The target is a DUF7344 domain-containing protein from Halobacteriales, with the sequence: MVESNTRSPQDHPADSTRAPGDEVFSVLADRQRRQILRYLHGSDPPEGIESIADAIEDRHDAPPRRELRIALHHKHLPKLDAAGLVEYAAGDSRVVDADGIESVESHLDTAEDLGGF

The starting binder is a nanobody, numbered sequentially along its chain: QVKLQESGGGLVQPGGSLRLSCASSVPISSFDFMGWYRQAPGKQRELVAGISSSGWLLYADSVKGRFTISRDDAKNTVFLQMNSLTTEDTAVYYCNALVDRGYRLTEYWGQGTQVTVSS

Folding the sequences together gives this model.
């Protein structure tokens, strides 16, 4: 029995004001975060923010390279880490694990995110 | 040496406003990004707002529409105007400055200023 925790907060039944799915939906609402997740899902960590920026900077709506690196470091990667989708080592500016992305895999490919597919 | 000094924190009623300042010992034009993080007791430090040297803005979703970041290069200072405060905004607020060196990001941090929203 490996019924380990597919829905994390079984250990806090009295304090379940927010389900894990709500946090994941908030994370996935941002188009850039979905693009980041698609890249990381097909990659092999560790991945530096330079490699992540290279992969997504040509997408529609990406900010200029410097701002993109800053947004990755300060906003996007920490938010993905807090949701359990990646492990971001901020001191090294690297994603060191991305296995959690499997849990949201089916949500990553919408028509508007595929940019003309 | 880079030093960042926060000011403007304090106690305020819900619905009230505060303005935080972060003064830098070096010209803020030398940073690629400056901003504010906050940390409430028992929680992880999170981004609140930031502004790049080009004027590009970055906000946490929880503060959009209520908080405004700005910079004054002549005063070497970044400001955070916080309106419509709620008890969930109670935290220590830290100034952050970042230099993008290409191969890595170098960050500087202030000591923090307490903001308490309470009736």
């Amino acid at each position: 029995m490996v019924e380990s925790n597919t829905r994390s907060p079984q250990d806090h039944p009295a304090d379940s004001t927010r389900a894990p799915g709500d946090e994941v939906f908030s994370v996935l609402a941002d188009r850039q975060r979905r693009q980041i997740l698609r890249y990381l899902h097909g990659s092999d960590p560790p991945e530096g923010i330079e490699s992540i920026a290279d992969a997504i900077e040509d997408r529609h709506d990406a900010p200029p390279r410097r701002e993109l690196r800053i947004a990755l470091h300060h906003k996007h990667l920490p938010k993905l880490d807090a949701a359990g989708l990646v492990e971001y080592a901020a001191g090294d500016s690297r994603v060191v694990d991305a296995d959690g992305i499997e849990s949201v895999e089916s949500h990553l490919d919408t028509a508007e995110d595929l940019g003309g597919f | 040496q880079v030093k960042l000094q926060e000011s403007g924190g304090g106690l305020v009623q819900p619905g009230g406003s505060l303005r935080l300042s972060c003064a830098s010992s070096v010209p803020i034009s030398s940073f690629d990004f400056m901003g504010w993080y906050r940390q409430a007791p028992g929680k992880q430090r999170e981004l609140v707002a930031g502004i790049s040297s080009s004027g590009w803005l970055l906000y946490a979703d929880s503060v959009k529409g209520r908080f405004t970041i700005s910079r004054d290069d002549a005063k070497n200072t970044v400001f955070l105007q916080m309106n419509s405060l709620t008890t969930e905004d109670t935290a220590v607020y830290y100034c952050n400055a970042l230099v993008d060196r290409g191969y890595r990001l170098t960050e500087y941090w202030g000591q923090g200023t307490q903001v308490t929203v309470s009736s």

All structures and effects on binding are computed, not measured.

The first step edits the binder to D32G/L58I/Y59Q, and predicted target engagement falls far below that of the starting design. Beforehand, D32 in CDR1 forms a salt bridge with target R66, while in CDR2 L58 rests against target K75 and the Y59 backbone hydrogen-bonds to it. The variant cannot be placed reliably on the target. Losing the salt bridge is a plausible cause, but the three edits cannot be separated.

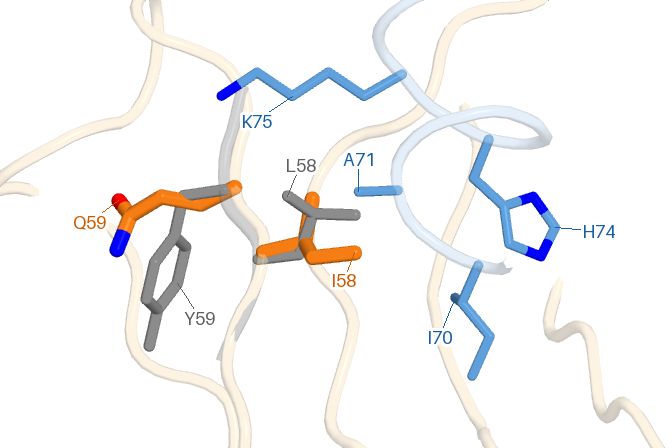
L58I/Y59Q laid onto the earlier pose near target I70, A71, H74 and K75, with old side chains gray, new ones orange and target residues blue. In every panel, a dashed line is a polar contact in that particular model; a bond that most other predictions lack is treated as absent in the text.

F33W/S52I is a predicted regression from the starting design. Binder F33, in CDR1, lies against target I70 and H74, whereas S52, in CDR2, only grazes target E67. The variant has no dependable pose. Both edits add bulk, so either might crowd the target helix.

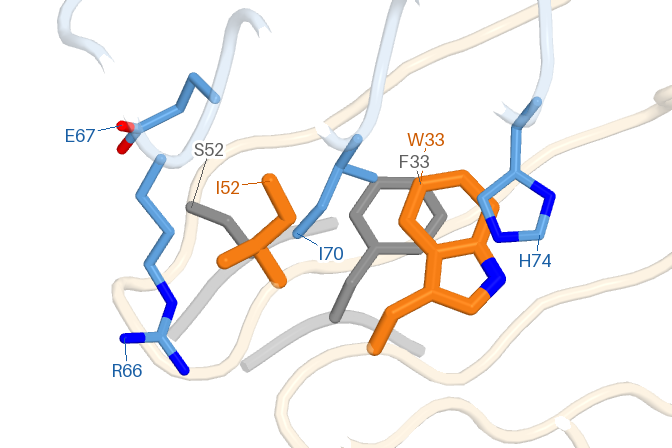
F33W/S52I beside target R66, E67, I70 and H74.

In the presence of G102L, modelled binding appears essentially unaffected. The CDR3 glycine hydrogen-bonds through its backbone to target R69. Leucine finds no lasting partner, and binder L98 loses its contact with target I70. These contacts seem dispensable here, but the edit offers no advantage and is not kept.

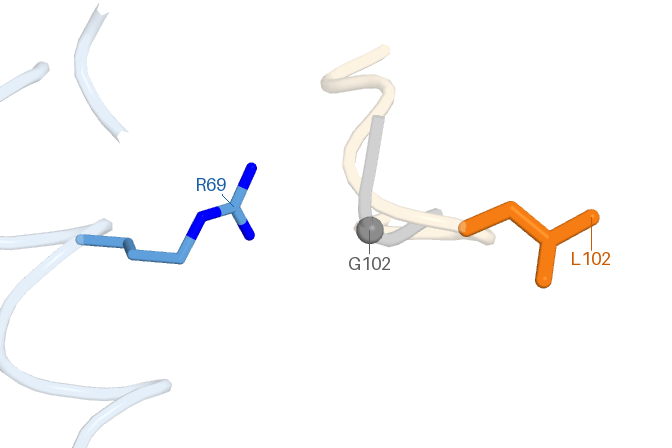
G102L beside target R69.

F33N reduces predicted engagement relative to the starting design. A small polar amide replaces the ring that covers target I70 and H74, and no clear binding arrangement emerges. This lone edit suggests that the patch needs a broad, nonpolar partner.

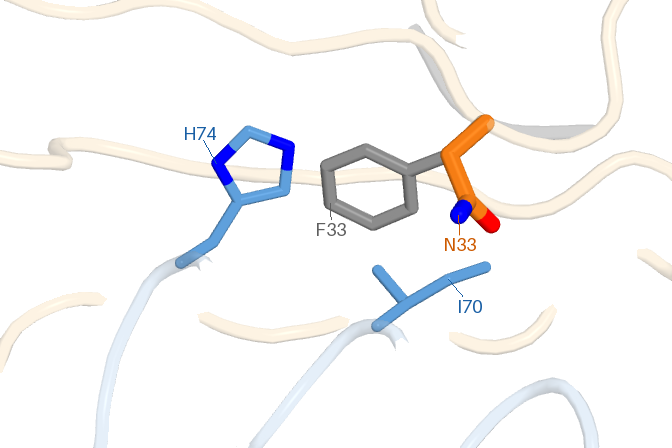
F33N laid onto the earlier pose, with target I70 and H74.

F33P/S52D is computed to be a large regression from the starting design, leaving the pose uncertain. Proline removes the aromatic contact with target I70 and H74, while aspartate brings a negative charge near target E67. Either could be costly, and this step does not distinguish them.

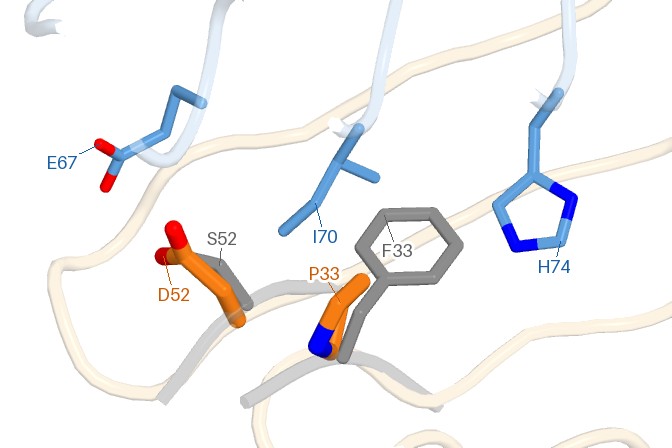
F33P/S52D laid onto the earlier pose, with target E67, I70 and H74.

With D32E, predicted binding appears about the same. The longer acid keeps the salt bridge to target R66, although the pose shifts. Binder S53 gains a hydrogen bond to target R66, binder R104 gains one to the backbone of target G91, and binder L98 meets target H73. Meanwhile, binder Y59 and D61 release target K75, and binder G102 releases target R69. Gains and losses apparently balance, and D32 stays.

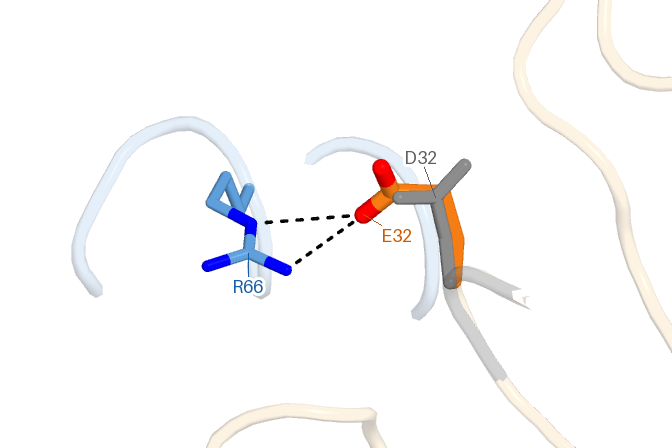
D32E beside target R66, with the old binder laid onto the new pose.

D32E/S54E sharply reduces predicted engagement relative to the starting design. Binder S54, in CDR2, originally hydrogen-bonds to target E67, and the variant has no reliable placement. Since D32E alone is tolerated, S54E is the likely cause, at least in this pairing, probably because it sets one carboxylate against another.

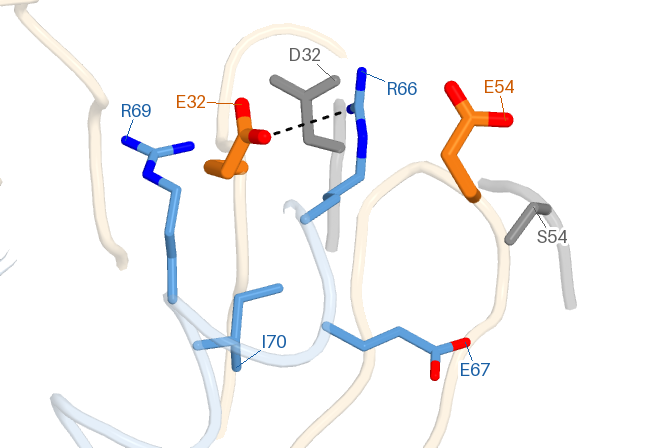
D32E/S54E beside target R66, E67, R69 and I70.

F33P alone is a large predicted regression from the starting design, so proline is damaging even without S52D. The ring against target I70 and H74 is gone, and the pose is again unresolved. Proline also restricts the backbone and removes its amide hydrogen, which may explain why it fares worse than asparagine.

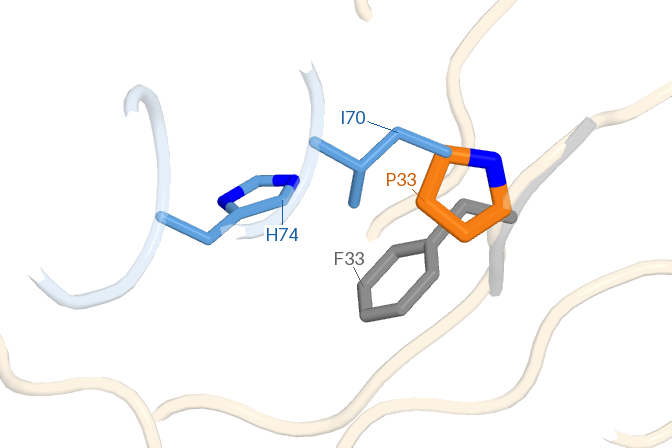
F33P laid onto the earlier pose, with target I70 and H74.

In the presence of D32W, modelled binding appears greatly diminished. A bulky, neutral indole cannot replace the salt bridge to target R66, and no convincing complex forms. Together with the tolerance of glutamate and the poor result of the glycine-containing variant, this suggests that negative charge matters more here than exact length.

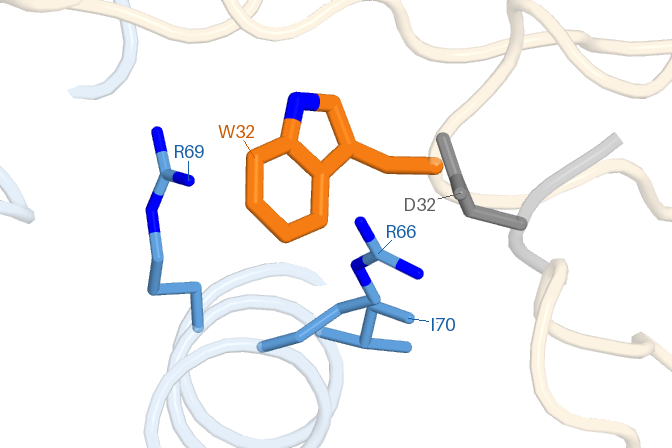
D32W beside target R66, R69 and I70.

G102F leaves predicted engagement comparable to that of the starting design and is not kept. Like leucine, phenylalanine gives up the backbone hydrogen bond to target R69 without making a stable contact of its own. Binder L98 and L105 also part from target I70 and I49, respectively. Position 102 seems to accommodate hydrophobic bulk without using it.

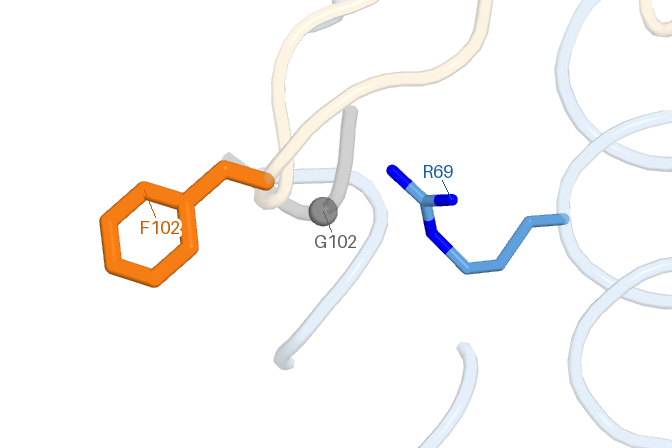
G102F beside target R69.

S29L/S53G/E107Q is computed to fall far behind the starting design. Of the original binder residues, S29 in CDR1 has no consistent contact, S53 in CDR2 brushes target R66, and E107 in CDR3 both leans on and hydrogen-bonds to target H73. Neutralizing this acid could weaken the bond, and glycine could loosen CDR2, but without a trustworthy pose or separate edits the cause remains open.

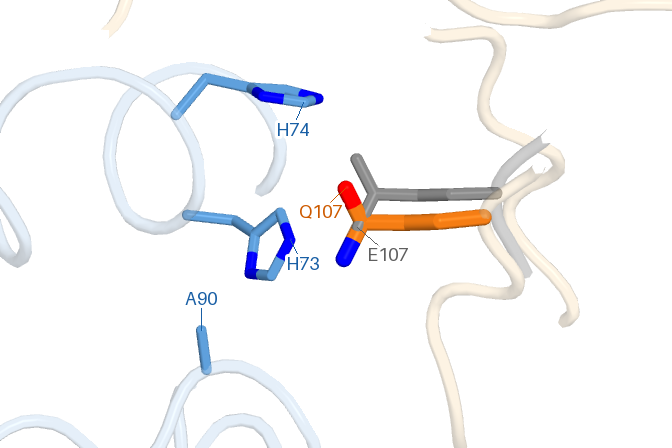
E107Q beside target H73, H74 and A90.

With S54G/W56E/L58Q, predicted binding appears much weaker than at the start. These CDR2 edits remove the hydroxyl that bonds to target E67, the indole that spans target E67, I70 and A71, and the leucine against target K75. The new pose is undetermined. Lost packing and an acid close to target E67 may both contribute.

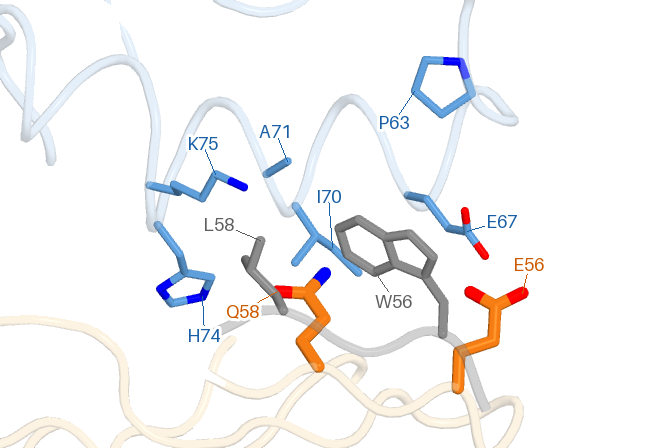
W56E/L58Q near target E67, I70, A71 and K75.

W56N/D100Q/R104W greatly reduces predicted engagement relative to the starting design. The binder loses its ring at position 56 and, in CDR3, the charge with which D100 pairs with target R69. Binder R104 has only a glancing contact with that arginine to lose. The first two edits are therefore the more plausible causes, though none is isolated and the variant has no secure pose.

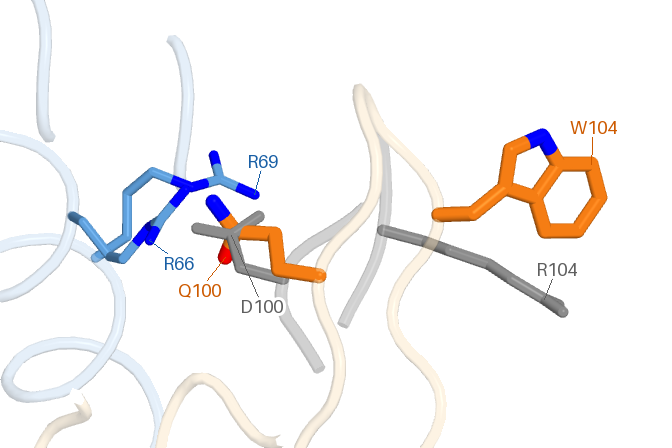
D100Q/R104W laid onto the earlier pose, with target R66 and R69.

W56Y is a predicted improvement on the starting design and is carried forward. Tyrosine covers target E67, I70 and A71, as tryptophan does. Binder L98 gains contact with target H73, while binder L58, Y59 and D61 lose theirs with target K75. A smaller aromatic ring may let the binder settle better against the helix, and the K75 contacts appear not to be essential.

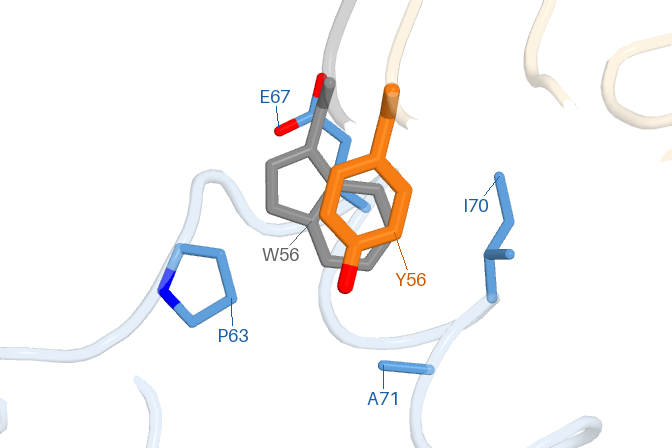
W56Y beside target P63, E67, I70 and A71.

When Y103N/E107D is added, modelled binding appears enhanced over the best design so far, and both CDR3 edits are kept. Binder Y103 lies against target E50, whereas N103 only skims target R69. Binder D107 preserves the hydrogen bond and packing with target H73. The pose shifts, and relative to the W56Y design binder N96 gains a hydrogen bond to target H74 and binder L105 gains contact with target I49. The shorter acid may draw the loop closer, or removing the tyrosine may free it to move.

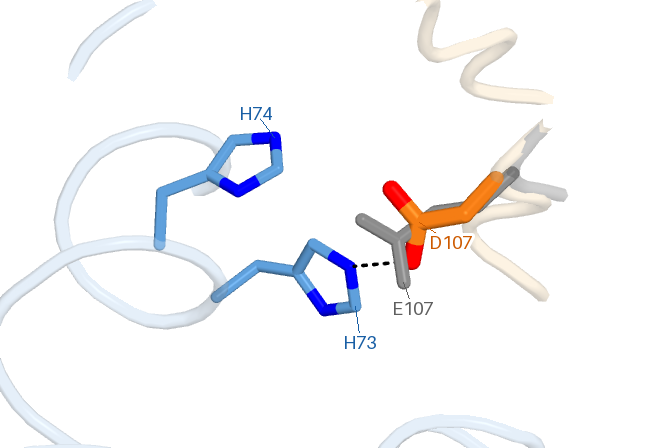
E107D beside target H73 and H74, with the old binder laid onto the new pose.

L98M/V99T/L105I, all in CDR3, is a predicted improvement on the best design so far and is retained. Binder L98 touches target H73, whereas M98 lies on target I70 and H74. Binder I105 keeps the contact with target H73 but gives up the leucine's packing against target I49 and S93 and its backbone hydrogen bond to S93. Position 99 has no lasting contact before or after. Elsewhere, binder Y56 regains contact with target I70, and binder N96 loses its bond to target H74. Flexible methionine may fit the I70 and H74 patch better, but the gain belongs to the three edits together.

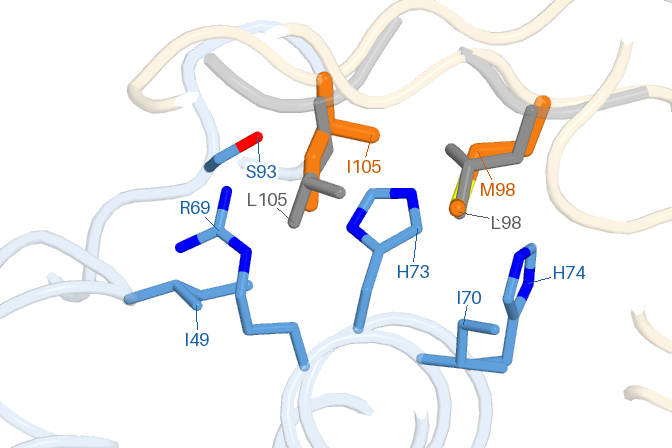
L98M/L105I near target I49, I70, H73, H74 and S93.

The best design overall carries W56Y/L98M/V99T/Y103N/L105I/E107D and is predicted to bind far better than the start, with a confidently modelled interface: QVKLQESGGGLVQPGGSLRLSCASSVPISSFDFMGWYRQAPGKQRELVAGISSSGYLLYADSVKGRFTISRDDAKNTVFLQMNSLTTEDTAVYYCNAMTDRGNRITDYWGQGTQVTVSS

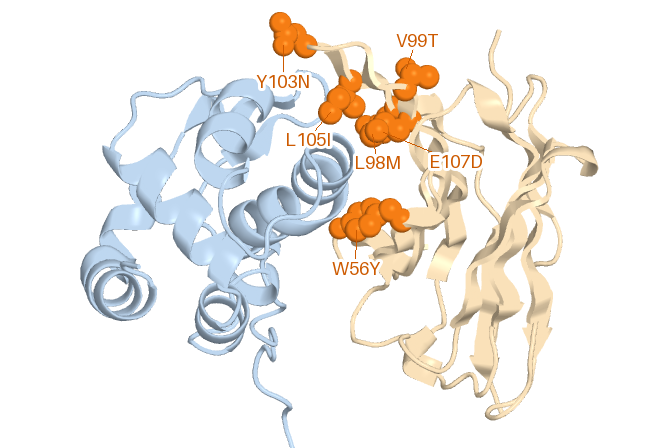
The final complex, with the target pale blue, the binder pale orange and side chains that differ from the start as orange spheres.

The predictions favor a binder that covers the helical patch at target I70 and H74 with aromatic and nonpolar side chains. Binder F33, Y56 and M98 do this, supported by framework Y37 and L47 against target H74. Around that core they favor polar complements: a small hydrogen-bonding residue at binder position 54 for target E67, an acid at 100 for target R69, and an acid at 107, alongside an aliphatic residue at 105, for target H73. The preferences at 54, 98, 100, 105 and 107 rest on contacts and combined edits, so they are less certain. An acid at binder position 32 is also favored, although its salt bridge to target R66 is not among the final contacts.

The predictions argue against proline or asparagine at binder position 33, tryptophan at 32 and, more tentatively, an acid facing target E67 or a nonaromatic residue at 56. Hydrophobic bulk at binder position 102 brings no expected benefit.